A binder for this site on a bacterial core-binding (CB) domain-containing protein faces a mixed chemical problem. Aromatic rings and leucines lie beside acidic side chains and loops with exposed backbone, so a nanobody has to cover a greasy surface without stranding the polar groups around it.

The target sequence is: MKRFESFLAPLMEEFLTYRESQGYVLKNYKAKLQRFDDYLVENGKDSGLLDSAFFLEMRTNLKMEPVSVNITLSAVRNFFQFLVRRGYYQSNPFEMFHQ

The starting nanobody is: QVQLQESGGGLVQAGGSLRLSCAASGSVSNIILMGWYRQAPGKLRELVAAISRSGYTTYADSVKGRFTISRDNAKNTVYLQMNSLKAEDTAVYYCNAKRLNGLEFDSYWGQGTQVTVSS

Modelled complex:
């Protein structure tokens, strides 16, 4: 199974550990986060803003079925909600990001 | 705003070990990620290892099992223990810190420390 390679990789590992502790099955969820991780690496994103505009651009650039894009974005939304809960982020960039 | 001081690089024979250190100073509150990157001549800079404030780690495949990243949050310092060094590990190693500033990850870099592995 491919590892997370982006600058967010340690935080993604922390999030997946948290989800496992809550009884969630990780395999499918890790694959969706892997798509986000790949996007960050492919676009050289290693700092800066991860705001609503960034994620709207990501939505248009993901080359996959619309349902798969939505599922990926849902997983990323949950990841950022976790980051907010842990004090890593002030607010979820997906607050303005419906659908 | 964040200064990173690296140390511990040098010349070492293949199979040997080195320990890199990186101390952060300045506006060190909200440093949430620290790590090590390396750049060999003619190659792109690559992530070697990173560690979160909570101690979660990740490693490049090429170093997993040989390198260990660790941290001392009280000192805002990270370490990279490099064992079983190979010629391919020869590079300038850069410490990196990411500080959260609102919705932005501010990225700070050290000056780099040379690691040279002779065969």
């Amino acid at each position: 199974m491919k590892r997370f390679e982006s600058f967010l990789a340690p935080l993604m590992e922390e999030f997946l550990t948290y989800r496992e502790s809550q009884g969630y099955v990780l395999k499918n969820y890790k694959a969706k986060l892997q798509r986000f991780d790949d996007y960050l690496v492919e676009n050289g994103k290693d700092s800066g803003l991860l705001d609503s505009a960034f994620f709207l651009e990501m939505r248009t650039n993901l080359k996959m079925e619309p349902v798969s894009v939505n599922i990926t974005l849902s997983a990323v939304r949950n990841f950022f909600q976790f980051l907010v809960r842990r004090g890593y982020y002030q607010s979820n960039p997906f607050e303005m990001f419906h659908q | 705003q964040v200064q990173l001081q690296e140390s511990g690089g040098g010349l070492v024979q293949a199979g040997g070990s080195l320990r890199l250190s990186c101390a952060a100073s300045g506006s060190v509150s909200n440093i949430i990620l620290m790590g090590w990157y390396r750049q060999a001549p003619g190659k792109l800079r690559e992530l070697v290892a990173a560690i979160s404030r909570s101690g979660y780690t990740t490693y490049a495949d090429s170093v997993k099992g040989r390198f260990t990243i660790s941290r001392d949050n009280a000192k805002n310092t990270v370490y990279l223990q490099m064992n079983s060094l190979k010629a391919e590990d020869t590079a300038v190693y850069y410490c990196n810190a990411k500080r959260l500033n609102g919705l932005e990850f501010d990225s700070y870099w050290g000056q780099g420390t040379q690691v040279t592995v002779s065969s």

Every structure and outcome here is computed, and none is confirmed by experiment. Residues are numbered sequentially along each chain, without an antibody numbering scheme.

In the starting model, the nanobody's CDR1 loop rests on target F7, P10, L11 and Y88. CDR2 follows the target helix from A9 to T17, while CDR3 reaches the target loops around G48 and Y89. Each mutant is built on the current lead, the best design so far.

## Mutant 1: position 33

Problem: How would binding shift if the binder took on L to I at position 33, in CDR1?

Solution: It is predicted to strengthen, and this mutant becomes the current lead. I33 keeps leucine's contacts with target F7 and L11 but leaves P10, while binder I32 gains target L11. Branching closer to the backbone may help the loop settle on this hydrophobic patch.

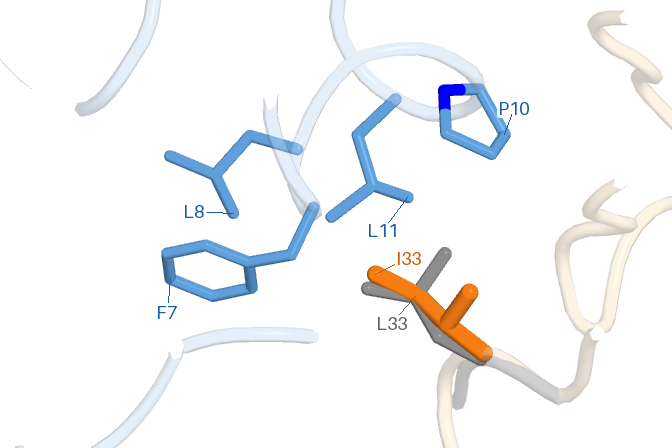
L to I at position 33 beside target F7, L8, P10 and L11, with the old side chain gray, the new one orange and target residues blue. These views use one predicted model apiece and draw its polar contacts as dashes; the description keeps to bonds found in a majority of the models.

## Mutant 2: position 32

Problem: Does I to F at position 32, in CDR1, weaken or strengthen the association?

Solution: It weakens it sharply in the prediction. F32 touches target L11 and Y88 just as isoleucine does, but binder I33 slips from target F7 to P10. The ring may be too bulky, though the contacts hardly explain so large a loss.

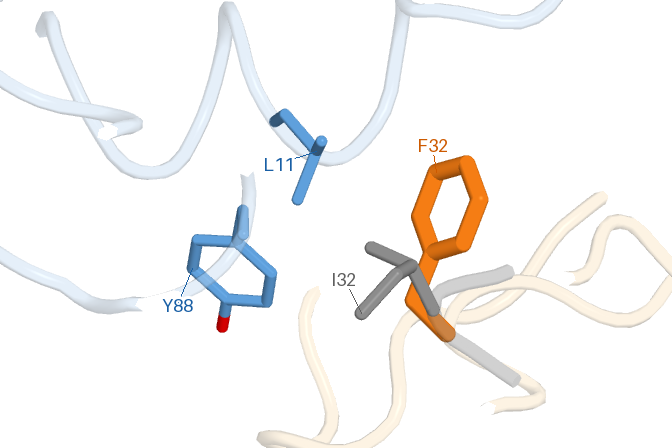
I to F at position 32, with target L11 and Y88.

## Mutant 3: positions 33 and 105

Problem: Assume I to F at position 33 and F to Q at position 105, in CDR3. Is binding predicted to drop?

Solution: Yes, steeply, and the model can no longer place the binder reliably. In the current lead, I33 touches target F7 and L11, and F105 nestles among target F7, L8, S47, L50 and Y89. Crowding at 33 or a polar amide in that greasy pocket could each be responsible.

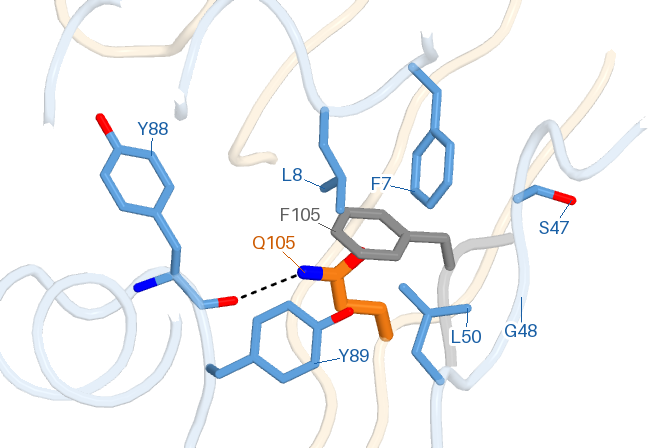
F to Q at position 105, with target F7, L8, L50 and Y89.

## Mutant 4: position 100

Problem: How would L to Y at position 100, in CDR3, change the interaction?

Solution: It is expected to weaken it. Leucine lies against target Y88 and Y89. Tyrosine keeps Y89 but trades Y88 for Q90, hydrogen bonding to its backbone, and binder L103 loses its packing against target Y89. The new bond apparently does not pay for the rearrangement.

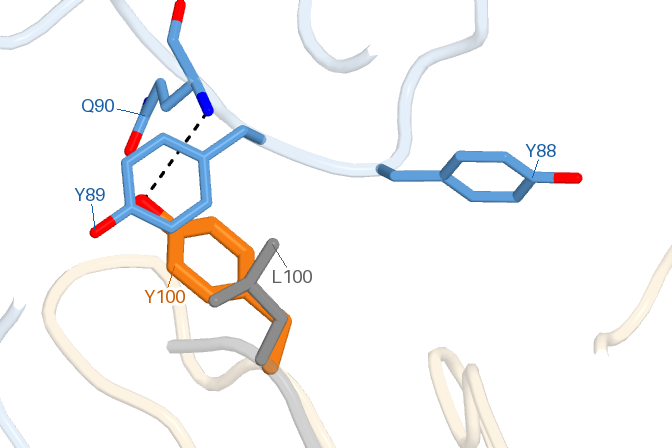
L to Y at position 100, with target Y88, Y89 and Q90.

## Mutant 5: positions 56 and 103

Problem: How would binding shift with Y to L at position 56, in CDR2, and L to E at position 103, in CDR3?

Solution: It is predicted to weaken. L56 retains target E14 and exchanges T17 for E13. E103 preserves the hydrogen bonds from its backbone to target L50 and Y89, but brings a negative charge next to target D51. Repulsion is a plausible cause, although the two substitutions cannot be separated.

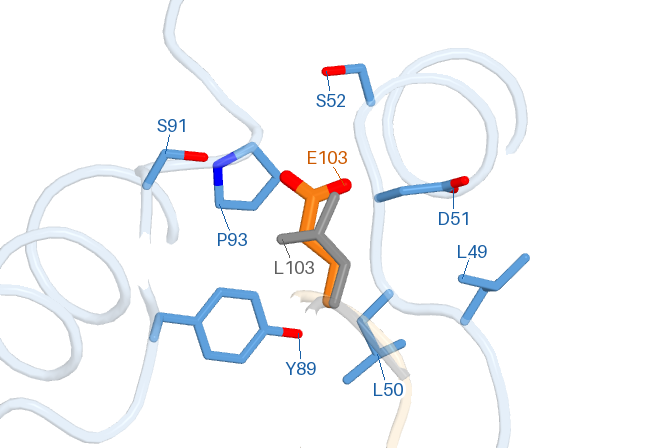
L to E at position 103, with target L50, D51, Y89 and S91.

## Mutant 6: position 107

Problem: Does S to T at position 107, in CDR3, weaken or strengthen the association?

Solution: It weakens the modelled association. Serine only grazes target D46 and S47, whereas threonine hydrogen bonds to the D46 backbone. However, binder I32, I33 and F105 lose touch with target L11, F7 and S47 respectively. Those shifts may offset the bond, but they are not a firm explanation.

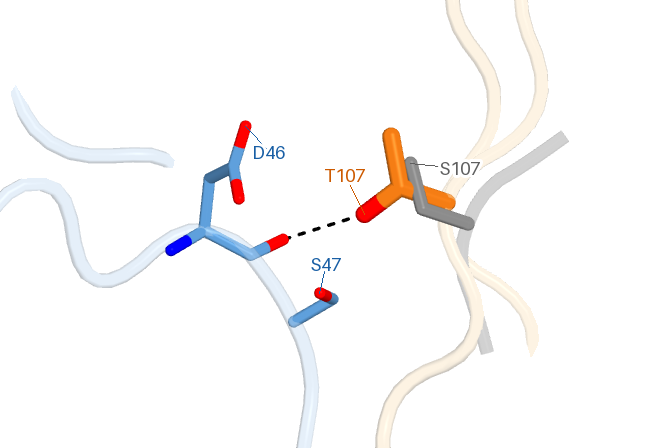
S to T at position 107, with target D46 and S47.

## Mutant 7: position 98

Problem: Suppose K to L at position 98, in CDR3, is introduced. Is binding predicted to drop?

Solution: Yes, it is predicted to drop. Lysine does two jobs, laying its carbon chain on target F7 and offering its amine to the backbone of target D46. Leucine can do only the first, so the missing hydrogen bond is a likely cost.

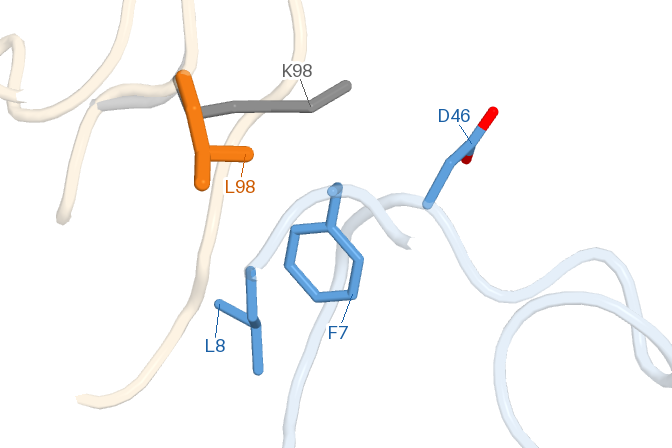
K to L at position 98, with target F7, L8 and D46.

## Mutant 8: positions 56 and 100

Problem: How would Y to F at position 56, together with L to S at position 100, change the interaction?

Solution: They are predicted to strengthen it, and both join the current lead. F56 keeps target E14 and T17 and adds E13. S100 gives up leucine's packing against target Y88 and Y89 for a hydrogen bond to the Y88 backbone. A small polar group may suit that loop edge, but either substitution could supply the gain.

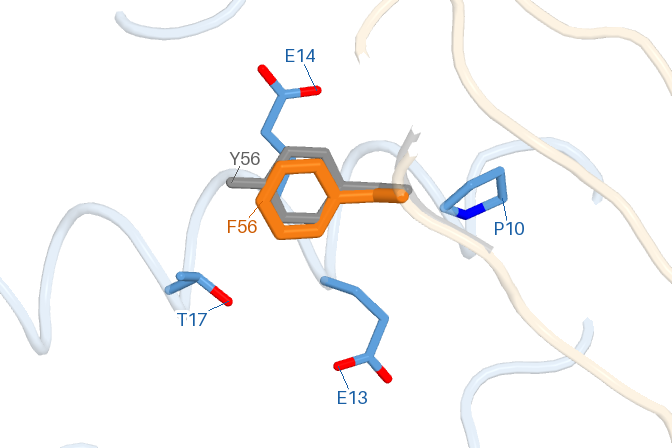
Y to F at position 56, with target P10, E13, E14 and T17.

## Mutant 9: position 98

Problem: How would binding shift if the binder took on K to I at position 98?

Solution: It is expected to weaken. Like leucine, isoleucine touches target F7 but has no side-chain donor for the backbone of target D46. Binder L103 also loses its backbone bond to target L50. Both hydrophobic replacements now point to the value of lysine's polar tip.

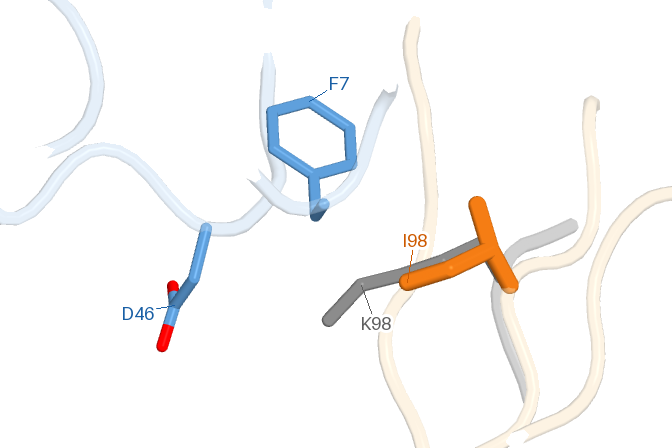
K to I at position 98, with target F7 and D46.

## Mutant 10: positions 100 and 105

Problem: Does S to G at position 100 with F to G at position 105 weaken or strengthen the association?

Solution: It greatly weakens the predicted association. G100 loses the bond to target Y88. G105 makes no lasting contact, abandoning target F7, L8, L50 and Y89 along with the backbone bond to G48. The emptied pocket is the likelier culprit, though two new glycines may also loosen CDR3.

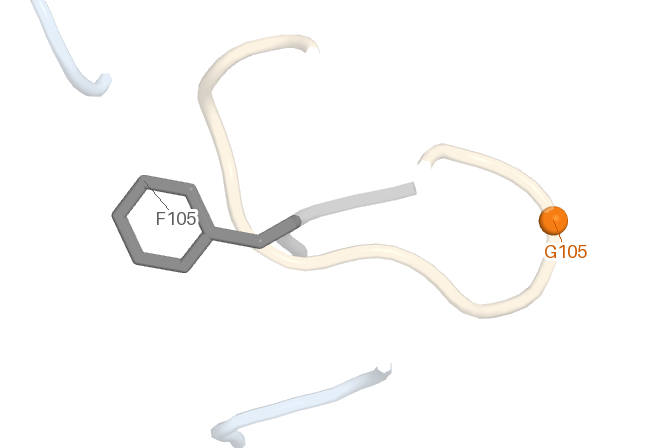
F to G at position 105, with the old binder laid onto the new pose and no target residue near enough to draw.

## Mutant 11: positions 54 and 105

Problem: Assume S to Y at position 54, in CDR2, and F to M at position 105. Is binding predicted to drop?

Solution: Yes, by a wide margin. Y54 leans on target Y88 but forfeits serine's hydrogen bonds to E14 and Y88. M105 holds on to target G48 and Y89 while losing F7, L8 and L50. Methionine seems unable to fill the space as a ring does, and damage at either position could contribute.

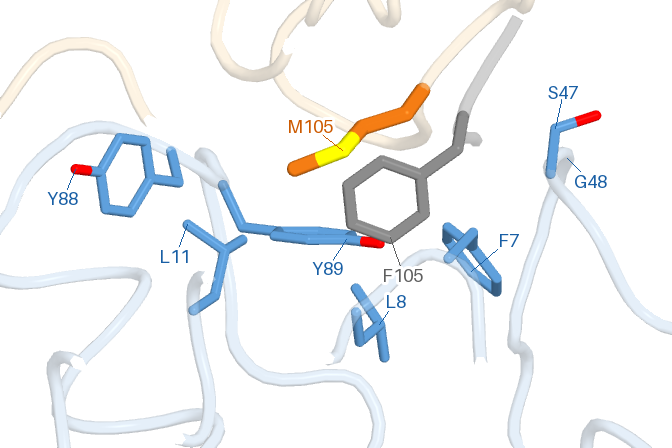
F to M at position 105, with target F7, L8, G48 and Y89.

## Mutant 12: position 54

Problem: How would S to D at position 54 change the interaction?

Solution: It is predicted to weaken it. Aspartate keeps the hydrogen bond to target Y88 and gains a salt bridge with target R86. Yet it replaces serine's bond to target E14 with a close approach between two negative charges, which probably outweighs the bridge.

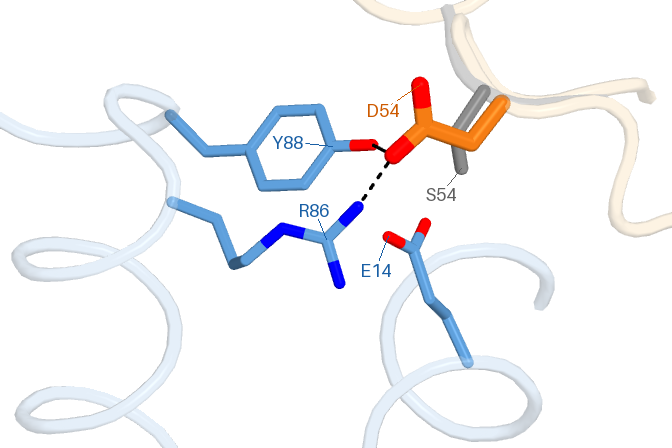
S to D at position 54, with target E14, R86 and Y88.

## Mutant 13: positions 53 and 103

Problem: How would binding shift with R to N at position 53, in CDR2, and L to D at position 103?

Solution: It is expected to weaken. N53 hydrogen bonds to target Y88, replacing arginine's packing there and its bond to the target G87 backbone. D103 gains hydrogen bonds to target S91 but loses the backbone bond to L50 and the contact with D51. Either trade could be unfavorable, and an acid may again be unwelcome near target D51.

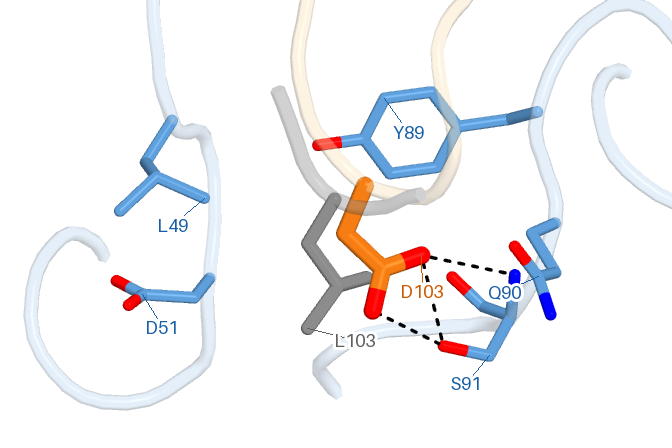
L to D at position 103, with target D51, Y89, Q90 and S91.

## Mutant 14: position 102

Problem: Does G to N at position 102, in CDR3, weaken or strengthen the association?

Solution: It does neither appreciably in the prediction, so the current lead keeps glycine. G102 just brushes target Y89 and Q90, while N102 bonds to Q90 through its own backbone. The added side chain appears to contribute little.

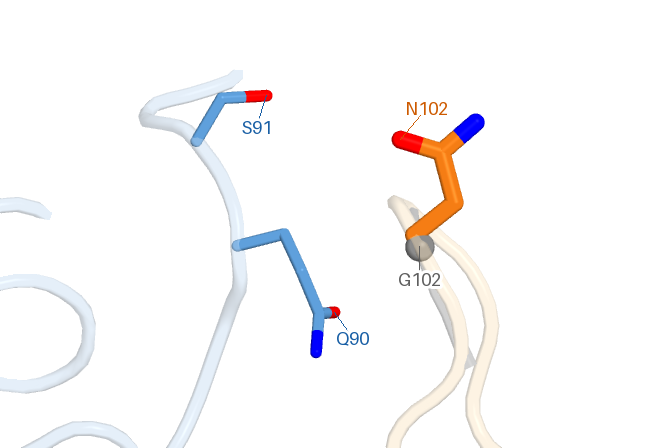
G to N at position 102, with target Q90 and S91.

## Mutant 15: positions 33 and 105

Problem: Suppose I to F at position 33 comes with F to W at position 105. Is binding predicted to drop?

Solution: Yes, severely, and no dependable model of the complex emerges. In the current lead, I33 meets target P10 and L11, and F105 fills the neighboring pocket. Enlarging both may overcrowd the interface. F33 also appears in mutant 3, so tryptophan cannot be singled out.

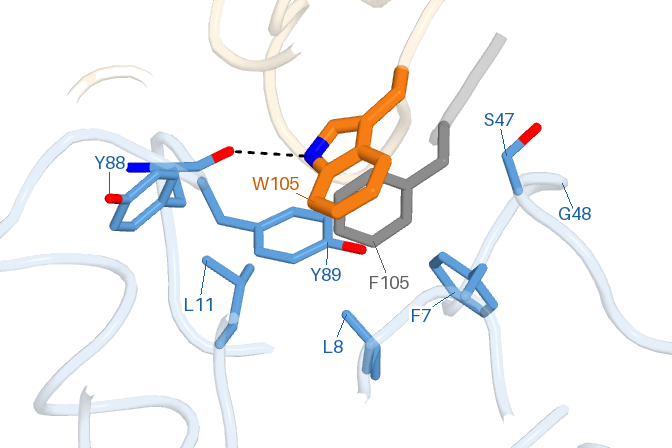
F to W at position 105, with target F7, L8, L11 and Y89.

## Mutant 16: position 103

Problem: How would L to S at position 103 change the interaction?

Solution: It would weaken the modelled interaction. Serine retains the bonds from its backbone to target L50 and Y89, and still rests against Y89, but no longer touches target D51. It seems too short to replace that contact with anything new.

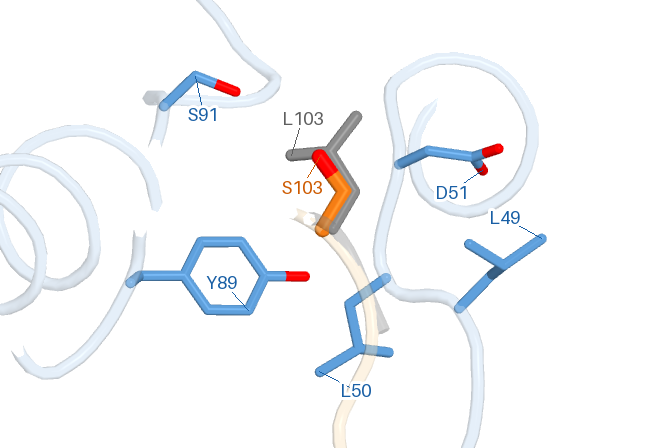
L to S at position 103, with target L50, D51, Y89 and S91.

## Mutant 17: position 103

Problem: How would binding shift if the binder took on L to N at position 103?

Solution: It is predicted to strengthen, and N103 enters the current lead. Like serine, asparagine keeps target L50 and Y89 and lets go of D51, but it also hydrogen bonds to the backbone and side chain of target S91. A neutral amide plausibly offers the reach that serine lacks without the charge of aspartate or glutamate.

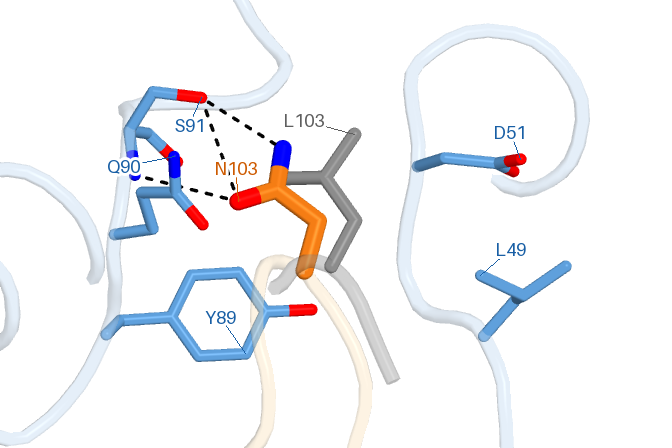
L to N at position 103, with target D51, Y89, Q90 and S91.

## Mutant 18: positions 56 and 57

Problem: Does F to G at position 56 with T to N at position 57, both in CDR2, weaken or strengthen the association?

Solution: Predicted binding stays about level, and neither substitution is kept. The ring's packing against target E13, E14 and T17 gives way to glancing contact with P10 and E14. Residue 57 only skims the target in either form, and binder S52 gains target P10. The ring may matter less than its contacts suggest, unless the other changes compensate.

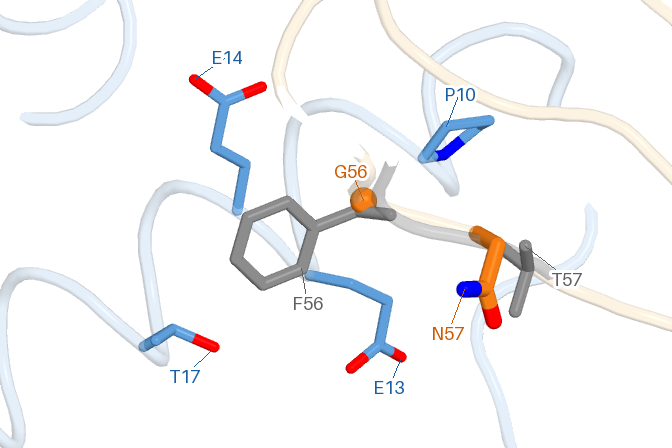
F to G at position 56 and T to N at position 57, with target P10, E13, E14 and T17.

## Mutant 19: positions 32 and 101

Problem: Assume I to V at position 32 and N to R at position 101, in CDR3. Is binding predicted to drop?

Solution: No, it is predicted to rise, and both substitutions are kept. V32 stays on target Y88 and releases L11, while residue 101 has no persistent contact before or after. Binder R53 gains packing against target Y88 and a bond to the R86 backbone, and binder S52 meets target P10. The smaller valine might let CDR2 settle, but an indirect effect of R101 is also possible.

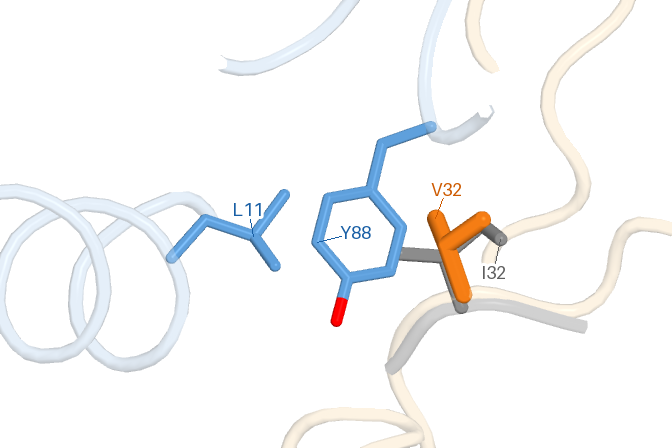
I to V at position 32, with target L11 and Y88.

## The resulting design

Mutant 19 is the best design overall, with predicted binding far better than that of the starting nanobody. It carries V32, I33, F56, S100, R101 and N103, and its interface is modelled with confidence.

Its sequence is: QVQLQESGGGLVQAGGSLRLSCAASGSVSNIVIMGWYRQAPGKLRELVAAISRSGFTTYADSVKGRFTISRDNAKNTVYLQMNSLKAEDTAVYYCNAKRSRGNEFDSYWGQGTQVTVSS

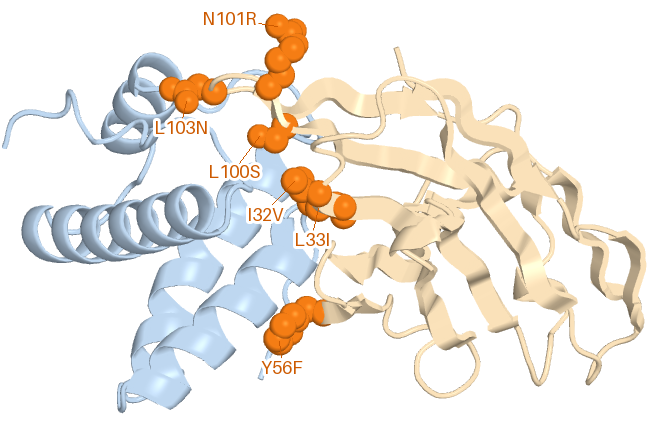
The whole final complex, with the target pale blue, the binder pale orange and side chains that differ from the start as orange spheres.

## What this target wants

The predictions favor a closely fitted hydrophobic center. Binder F105 sits among target F7, L8, L50 and Y89, and every mutant that replaces it fares far worse, although each carries a second substitution. Beside it, modest branched side chains do best, with isoleucine at 33 and valine or isoleucine at 32.

Around that center, the models favor well-placed hydrogen bonds: binder K98 to the target D46 backbone, binder S54 to target E14 and Y88, and binder N103 to target S91. Serine at 100, bonded to the target Y88 backbone, is favored in combination with F56. Binder positions 56, 57 and 102 appear more tolerant.

The predictions argue against aromatic bulk at binder positions 32 and 100, and possibly 33, and against purely hydrophobic side chains at 98. They also discourage an acid at 54, next to target E14, and probably at 103, next to target D51, even when it makes attractive new contacts.